# Reading a nanobody interface with an HTH arsR-type domain-containing protein

The target was an HTH arsR-type domain-containing protein from Pseudomonadota.

Target sequence: MLESDVQPLSAGQVEDVAEVFRLLGEPNRLRIVLACLDGAHEVGEIVERLGLSQSLTSHHLRLLRTARILRAERRGRHVAYALDDDHVRDVVANMVAHLTEAHDHHGHSHPPHDGDLDQSEGAER

Starting nanobody, numbered sequentially along its chain: EVQLVESGGGLVQTGDSLRLSCAASGSSSVPLSMAWFRQAPGKQRELVARVDILGYAEYADFAKVRFTISRDTAKQTVYLQMSSLRPEDTAVYYCAVIYGSREYWGQGTQVTVSS

Structure prediction before any mutation:
């Protein structure tokens, strides 16, 4: 990185990033974020899809909107919620991809630590 | 490069069933949405069914009773089980997948339902 273009995070910015992860770490809030990854959805749609109560869902949506994880969009007389930007979407999608271990679909079933077969360490970082 | 490979189309008779598959590859992320669309000759492409990352499915009215969409997230594959096929289901069926904010399309697979 060029030195002149990089500024360190402030303590307040670190706290803001940590708050995003804390909010995403609650399973019901995460399920709401997951339901909104592909576009905007009204509260009723989210409630129906997730089987959560209306009041619980509305509570979590307020927290997610206040933290700017989700944004509200007017849809006629109703409000729909979508991801505020692509950064949170990418973080969540990448973690899901990591945890679902999609690499097995190529027939490579050996653990990475199984020696020096043709599966020598894919050098996970 | 994202690649979508559709399969399972063909010529069948009224009342038959078919299962379409679409395997996505070339991304290290996860499909956020996977869908099937269809386009009959001379008509506009229309949604058949869509399934989100949590497995929630939406269907067009004509598909709600006869078709079932499902996905395998680990394999990045979406399926469309079509039952009780009718001649009006004759179309090219296209797979569509959302990664990030971008939508990708397959080349399509022909389904032909004869009387």
């Amino acid at each position: 990185m060029l030195e002149s273009d990089v500024q360190p995070l402030s303590a307040g910015q670190v706290e803001d990033v940590a708050e995003v992860f804390r909010l995403l770490g609650e399973p019901n809030r995460l399920r709401i974020v997951l339901a909104c990854l592909d576009g905007a959805h009204e509260v009723g749609e989210i409630v129906e899809r997730l089987g959560l109560s209306q009041s619980l869902t509305s509570h979590h949506l307020r927290l997610l909107r206040t933290a700017r994880i989700l944004r509200a969009e007017r849809r006629g007389r109703h409000v729909a919620y979508a991801l505020d930007d692509d950064h949170v979407r990418d973080v969540v999608a990448n973690m899901v991809a990591h945890l679902t271990e999609a690499h097995d679909h190529h027939g490579h079933s050996h653990p990475p630590h199984d020696g020096d077969l043709d599966q020598s360490e894919g050098a996970e970082r | 490069e994202v690649q979508l490979v559709e399969s399972g189309g063909g010529l069948v008779q009224t009342g038959d069933s078919l299962r379409l598959s679409c395997a996505a590859s070339g991304s290290s992320s996860v499909p956020l949405s996977m869908a099937w669309f269809r386009q009959a000759p001379g008509k506009q492409r229309e949604l058949v069914a869509r399934v989100d990352i949590l497995g929630y499915a939406e269907y067009a009215d004509f598909a709600k009773v006869r078709f079932t969409i499902s996905r395998d997230t680990a394999k990045q594959t979406v399926y469309l089980q079509m039952s009780s096929l009718r001649p009006e289901d004759t179309a090219v069926y296209y797979c569509a997948v959302i990664y990030g904010s971008r939508e990708y399309w397959g080349q399509g697979t022909q389904v032909t339902v004869s009387s």

Every structure and outcome described here came from computation, and none was measured.

## The binder's loops and the target helix around A93

Trial 1 made the replacement S29A in the binder's CDR1, best thought of as a large downgrade to predicted binding. S29 had only grazed the target's A93, N94 and A97, yet with alanine the binder could no longer be placed with confidence. Alanine lacks serine's hydroxyl, so a polar interaction or a local loop shape may have been lost, though such light contacts hardly explained the size of the drop. The starting design remained the parent, meaning the best design so far and the basis for the next trial.

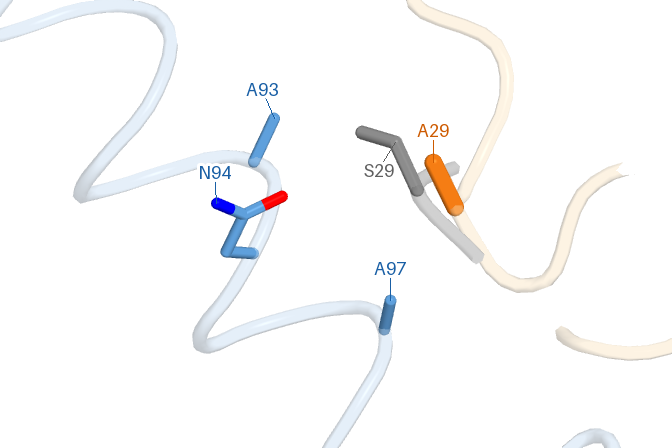
S29A is overlaid on the parent's pose beside target A93, N94 and A97, with the old side chain gray, the new one orange and target residues blue. These views use one predicted model apiece and draw its polar contacts as dashes; some don't hold up in repeat predictions, and the text doesn't count them.

With G100E in CDR3, in trial 2, the binder's predicted affinity for the target fell. G100 had lightly brushed the target's R89 and D90, and the variant had no reliable binding arrangement. Glycine takes little room and permits backbone angles that other residues resist, and either property may have mattered here. The replacement was dropped.

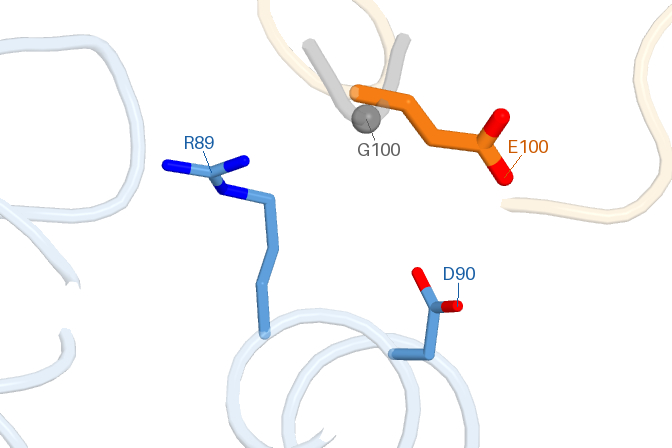
G100E is shown beside target R89 and D90.

Trial 3 paired Y56F in CDR2 with Y99R in CDR3, and next to the parent this variant was predicted to bind worse. Y56 had rested against the target's R49, while Y99 had no lasting contact. The modelled complex was too uncertain to show what the new side chains did, and this trial alone could not separate the lost hydroxyl from the added positive charge. Neither replacement was kept.

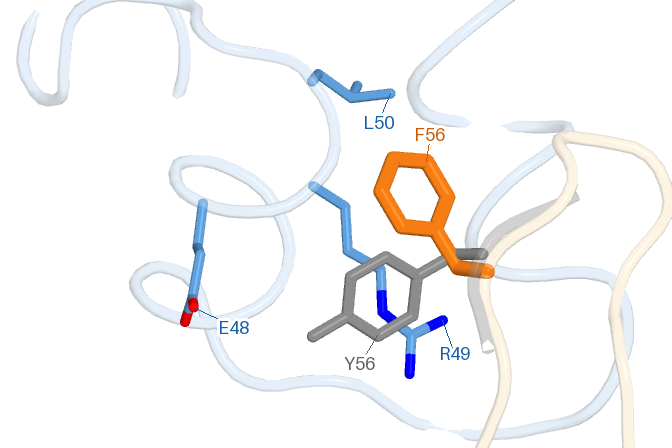
Y56F is shown with target E48, R49 and L50.

## The target loop at L37 and D38

Trial 4 combined L32A in CDR1 with Y56F, and the pair amounted to an upgrade to predicted binding. L32 had lain against the target's L37 and R89, whereas the smaller A32 met L37 and D38. F56 leaned on the target's R49 just as tyrosine had. A short side chain at binder position 32 may have let CDR1 settle more comfortably against the target loop, although the two replacements were not separated here. Both were carried into the new parent.

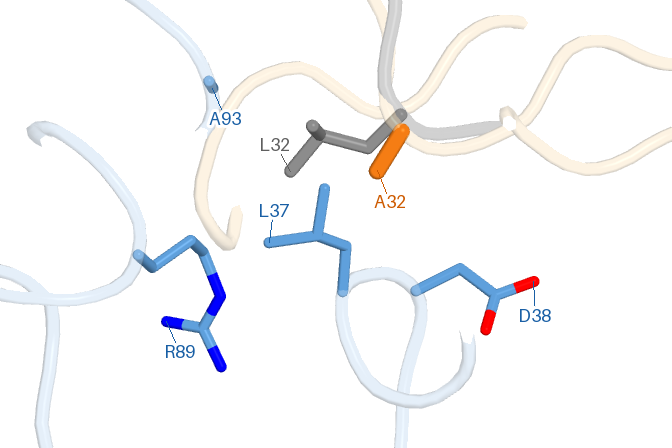
L32A is shown among target L37, D38, R89 and A93.

With Y99M, in trial 5, computed affinity rose. Neither the tyrosine nor the methionine held a steady contact with the target, but the binder's neighbouring I98 now packed against the target's D38. The benefit therefore seemed indirect: exchanging a bulky ring for a flexible side chain may have let CDR3 sit differently. M99 became part of the parent.

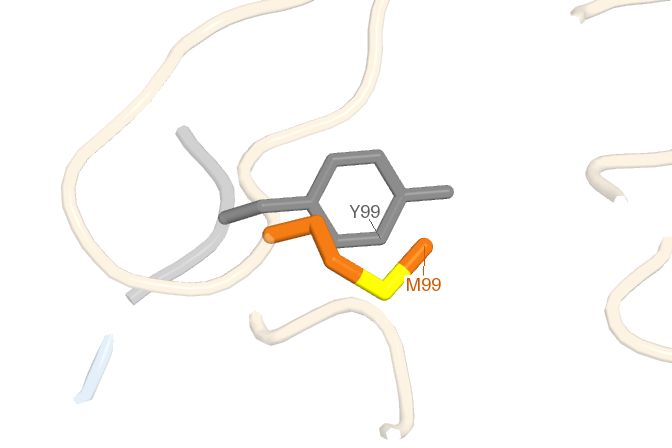
Y99M is shown with no target residue near enough to be drawn.

## CDR1 and CDR2 opposite target N94, L34 and R49

Trial 6 joined S29A to the CDR2 replacement L54V, and compared with the parent the variant was expected to bind far worse. In this parent, S29 made a hydrogen bond to the target's N94, which A29 merely brushed. L54 had covered the target's L34 and A35, while the shorter, branched V54 met L34 and L50. The binder's V30 also lost its packing against target A93. S29A had already been harmful alone, so the cost of L54V, if any, remained unknown. Both were discarded.

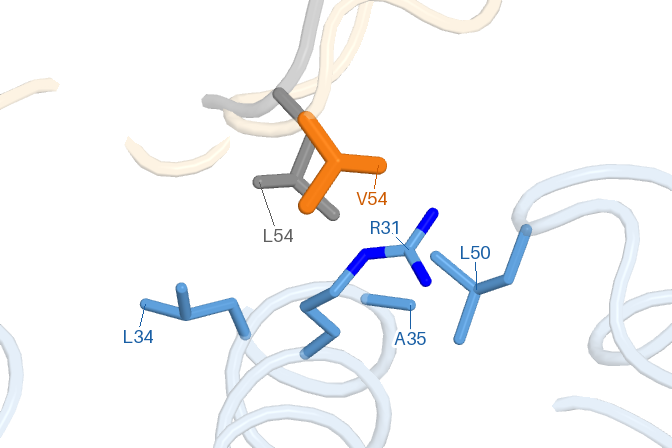
L54V is shown with target R31, L34, A35 and L50.

Trial 7 introduced V30L and L54Y, which together counted as a large downgrade to modelled binding. V30 had sat against the target's A93 and V96, and L54 against its L34 and A35. Both replacements added bulk where nonpolar surfaces already met, and no dependable pose emerged. Crowding was a plausible cause, but it could not be assigned to either position. The parent stayed as it was.

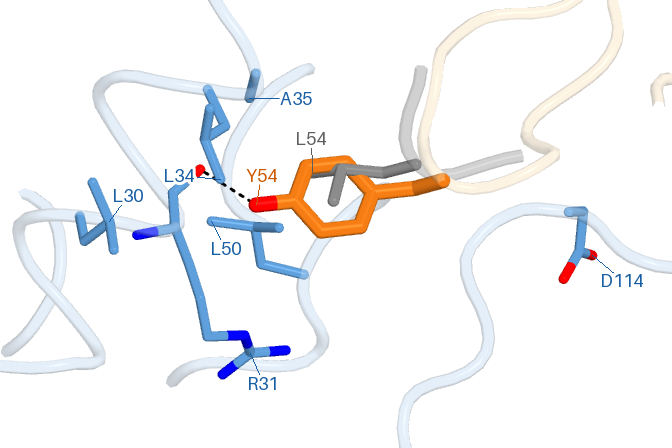
L54Y is shown with nearby target residues, including R31, L34, A35 and L50.

With S29Y, F56V and E58Q, in trial 8, predicted affinity fell sharply. In the parent, S29 had hydrogen-bonded to the target's N94, while F56 packed against the target's R49 and E58 formed a salt bridge with it. The replacements removed the serine, the ring and the negative charge that made these contacts, and the variant could not be positioned reliably. With so much changed at once, the trial said little about an aromatic residue at position 29 on its own. None of the three was retained.

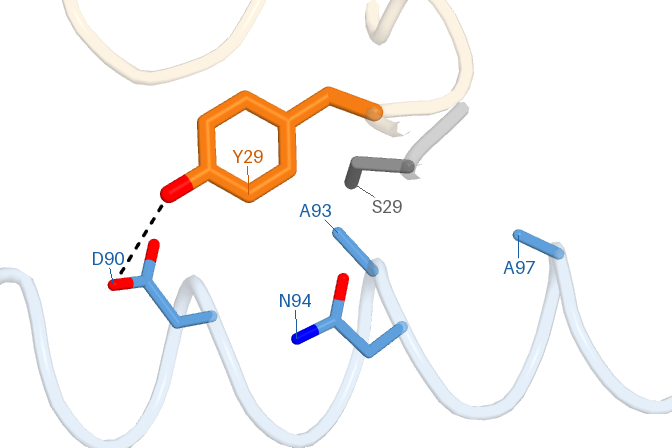
S29Y is shown beside target D90, A93, N94 and A97.

Trial 9 restored a tyrosine with F56Y, and next to the parent this variant was predicted to bind about equally well. Either ring lay against the target's R49, and the tyrosine added a hydrogen bond to the target's E48. That bond brought no evident gain, perhaps because both partners gave up bonds to water to form it. The neutral result also suggested, though from a different parent, that L32A had driven the gain in trial 4 and Y99R the loss in trial 3. The parent kept F56.

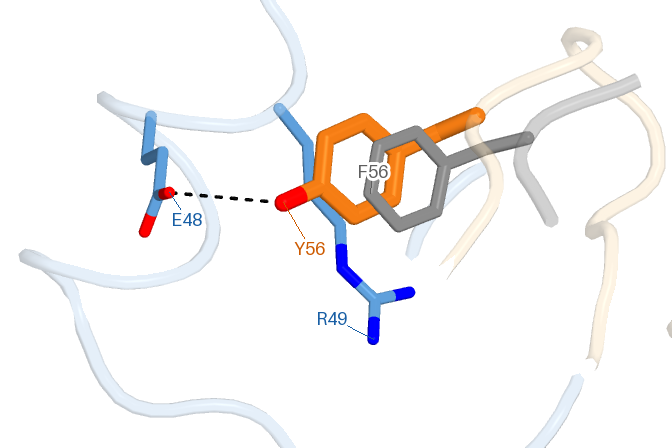
F56Y is shown with target E48 and R49.

Trial 10 brought together S28T and S29W in CDR1 with A57T in CDR2, a set best read as a large upgrade to predicted binding. S28 had only skimmed the target's A97, but T28 hydrogen-bonded to its N94. Where S29 had offered a hydrogen bond to that same asparagine, W29 spread across the target's D90, A93 and N94 and made a backbone hydrogen bond to N94. Binder position 57 had no steady contact before or after.

The changes reached further along the binder. V30 traded its packing against target A93 for a hydrogen bond between their backbones, S33 gained a hydrogen bond to target D38, and M99 came to rest on target R89. The broad indole ring and the new polar contacts may have seated CDR1 more firmly along the helix, but no replacement was tested alone, so the credit belonged to the set. All three entered the parent.

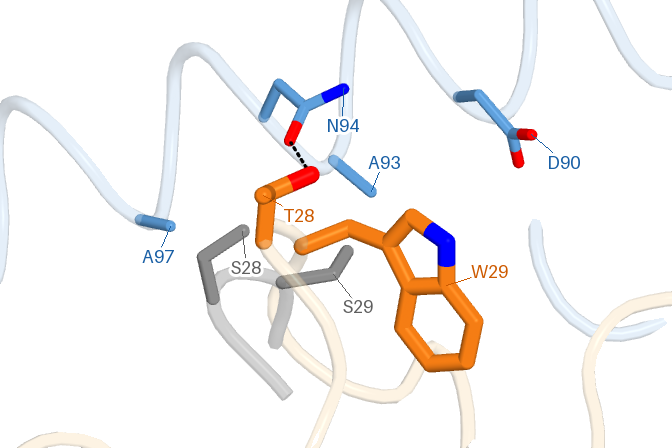
S29W and S28T are shown against target D90, A93, N94 and A97.

## Around the target's charged R49, D38 and D86

With D52Y in CDR2, in trial 11, the expected affinity dropped steeply. D52 had formed a salt bridge with the target's R49, and the tyrosine variant had no trustworthy placement. A small carboxylate suits the positively charged end of an arginine, so the loss probably reflected the missing charge, the bulk of the ring, or both. D52 stayed.

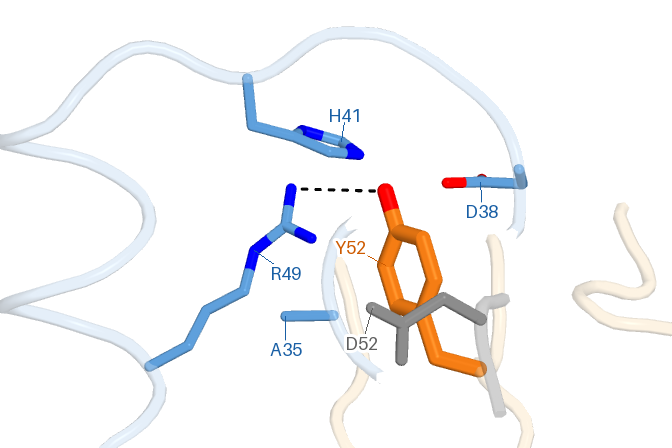
D52Y is shown among target A35, D38, H41 and R49.

Trial 12 made V30A, L54W and F56L, and relative to the parent the variant was modelled as binding far worse. V30 had packed against the target's V96 and A97 while bonding to the backbone of A93. L54 had contacted the target's L34 and A35, and F56 its R49. All three positions stayed hydrophobic, yet the binder found no convincing pose. Size and shape apparently mattered at one or more of them, and the set was dropped.

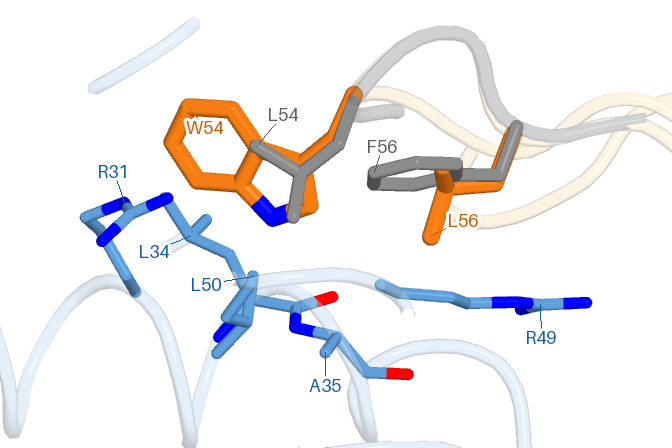
L54W and F56L are overlaid on the parent's pose near target R31, L34, A35, R49 and L50.

Trial 13 tested S33I in CDR1, which proved a large downgrade to computed binding. S33 had both touched the target's D38 and hydrogen-bonded to it, whereas the variant's position on the target was uncertain. An isoleucine side chain cannot donate a hydrogen bond, and it would probably have pressed a bulky nonpolar group against a carboxylate that favors polar company. The serine was retained.

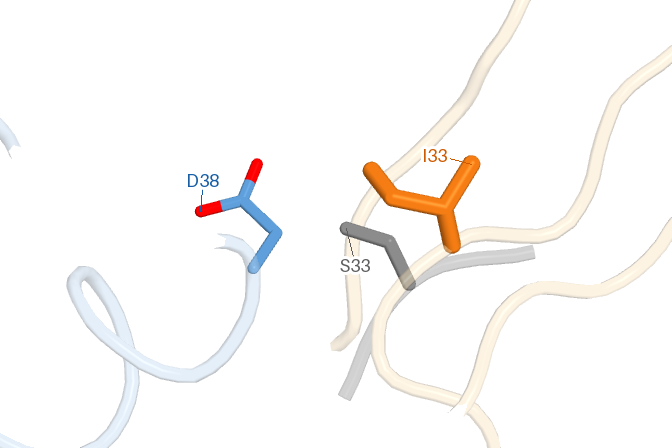
S33I is shown beside target D38.

With A32Y, D52L and L54Y, in trial 14, modelled affinity fell a long way. A32 had fitted against the target's L37 and D38, D52 had paired with its R49, and L54 had lain on its L34 and A35. No reliable complex was left to inspect. Losing the salt bridge and adding two large rings could each have contributed, in line with earlier trials, but their shares were unknown. The parent was unchanged.

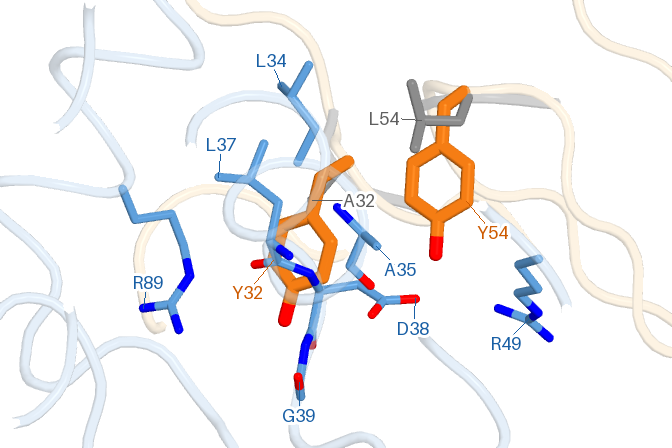
L54Y and A32Y are overlaid on the parent's pose near target residues including L34, A35, L37 and D38.

Trial 15 combined W29G, F56Y and the CDR3 replacement R102D, and beside the parent this variant was predicted to bind far worse. G29 only grazed the helix that W29 had covered. R102 had packed against the target's D86 and formed salt bridges with D86 and D90, despite lying near the target's positive R89. D102, carrying the same charge as those aspartates, held no steady contact. Y56 still rested on target R49.

Elsewhere, the binder's L54 gained contact with target R31, but its T28, V30 and S33 lost their hydrogen bonds to the target. Since F56Y alone had been neutral, W29G, R102D or both were the likely cause. Nothing was carried forward.

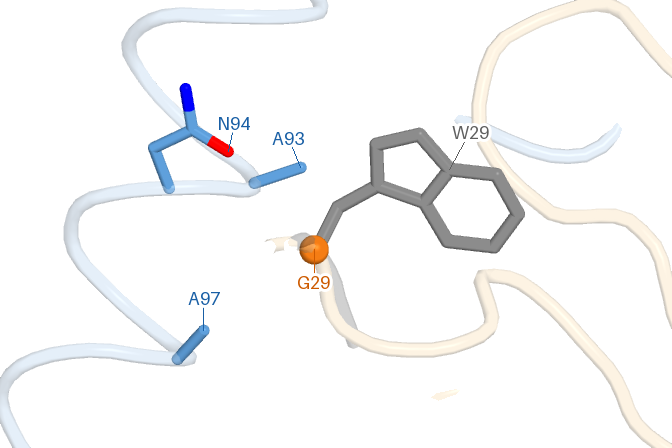
W29G is shown near target A93, N94 and A97, with the parent overlaid on the variant's pose.

## CDR3 and the surface around the target loop

Trial 16 made G100D, which amounted to a large downgrade to expected binding. In this parent, the backbone of G100 hydrogen-bonded to the backbone of the target's D38. D100 instead formed a salt bridge with the target's R89, while sitting close to the like charge of its D90. The binder's T28 and W29 also lost their hydrogen bonds to target N94, as did V30 to target A93. The new salt bridge apparently could not repay a disturbance that extended into CDR1, and G100 stayed.

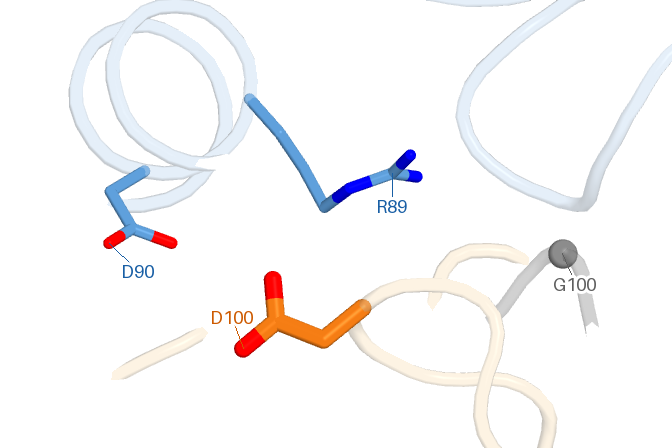
G100D is shown beside target R89 and D90, with the parent overlaid on the variant's pose.

With A32E, D52Y and G100E, in trial 17, predicted affinity fell heavily. The parent had used A32 against the target's L37 and D38, D52 against its R49, and G100 against the backbone of D38. The variant could not be placed with any assurance. D52Y and G100E had each been harmful alone, so although a glutamate at binder position 32 might have repelled target D38, the result could not establish that. All three were set aside.

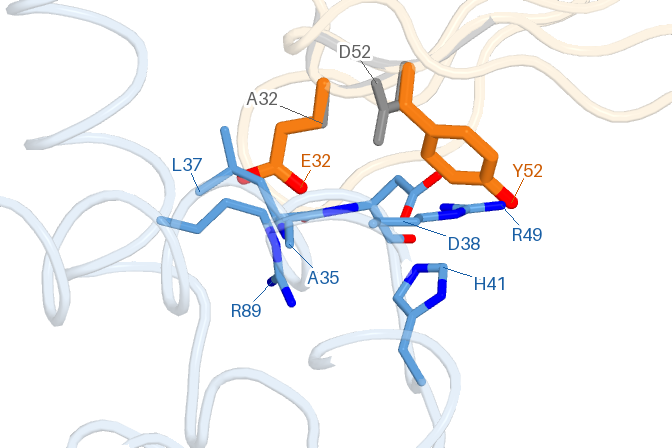
A32E and D52Y are overlaid on the parent's pose near target residues including L37, D38 and R49.

Trial 18 paired F56Y with G100H, and next to the parent the variant was computed to bind far worse. The binder adopted a different pose. Y56 still lay against the target's R49, but H100 only brushed its D90, and the backbone bond from position 100 to target D38 was gone. Given the earlier neutrality of F56Y, histidine was the likelier cause. Glutamate, aspartate and histidine had now all accompanied losses here, suggesting a need for glycine's small size or flexibility. Neither replacement was kept.

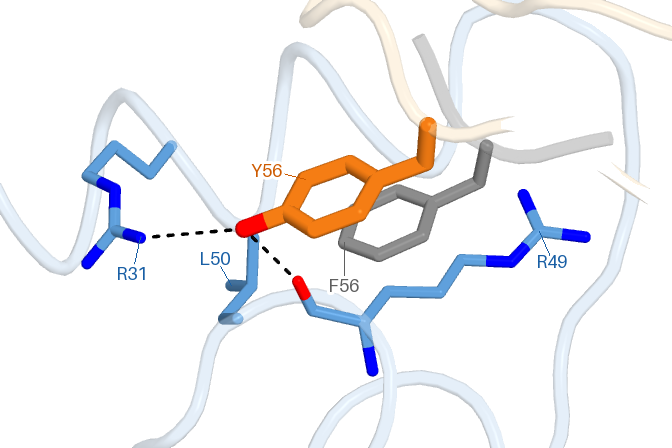
F56Y is shown with target R31, R49 and L50.

Trial 19 made I53V in CDR2, which could be regarded as neutral for predicted binding. I53 had reached the target's L34, L37 and V96, whereas V53, shorter by one carbon, retained only L34. Meanwhile the binder's V30 regained packing against target A93, which may have offset the loss. The parent kept I53.

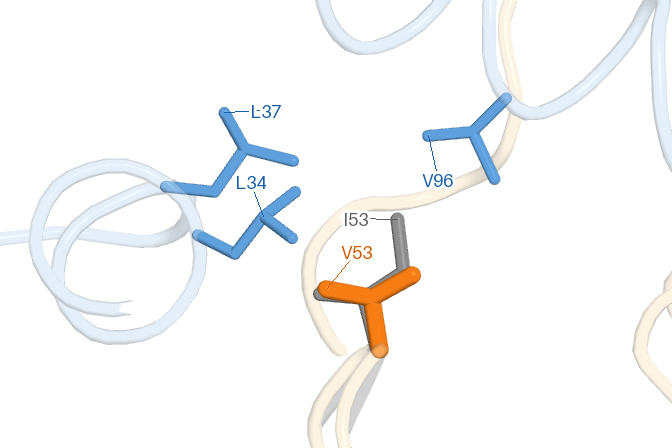
I53V is shown among target L34, L37 and V96.

## The whole interface

The best design overall came from trial 10 and was predicted to bind far better than the starting nanobody, with a confidently modelled interface. It carried S28T, S29W, L32A, Y56F, A57T and Y99M.

Its sequence: EVQLVESGGGLVQTGDSLRLSCAASGSTWVPASMAWFRQAPGKQRELVARVDILGFTEYADFAKVRFTISRDTAKQTVYLQMSSLRPEDTAVYYCAVIMGSREYWGQGTQVTVSS

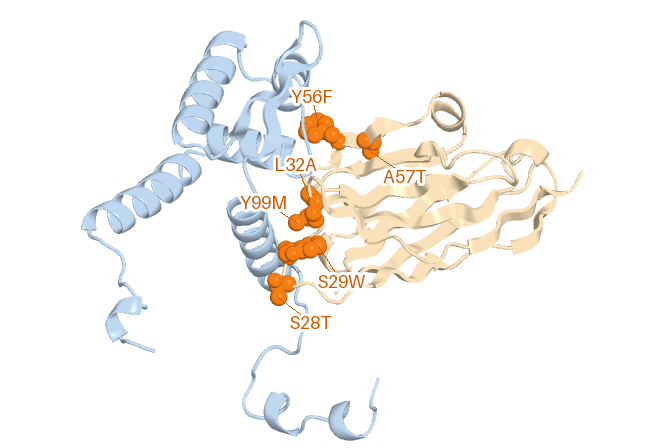
The whole final complex is shown with the target pale blue, the binder pale orange and the side chains that differ from the start as orange spheres.

Along the target helix from D90 to A97, the predictions favored a CDR1 combining hydrogen bonds with broad packing, supplied together by T28, W29 and V30. At the target's L37 and D38, they favored small binder residues: alanine at 32, a hydrogen-bonding serine at 33 and glycine at 100 for a close backbone approach. Nearby in CDR3, I98 packed against target D38, methionine was preferred to tyrosine at 99, and R102 offered a positive charge to target D86 and D90.

In CDR2, the predictions favored an acidic residue at 52 and an aromatic ring at 56 for the target's R49, with medium-sized aliphatic side chains at 53 and 54 for the nonpolar patch around target L34. Phenylalanine and tyrosine served about equally at 56, as did isoleucine and valine at 53. The clearest things to avoid were replacing G100, putting a bulky nonpolar residue at 33, exchanging the charge at 52 for a ring, and reducing position 29 to alanine. Large aromatics at 54 and charge reversal at 102 also accompanied poorer predicted binding, though only ever alongside other replacements.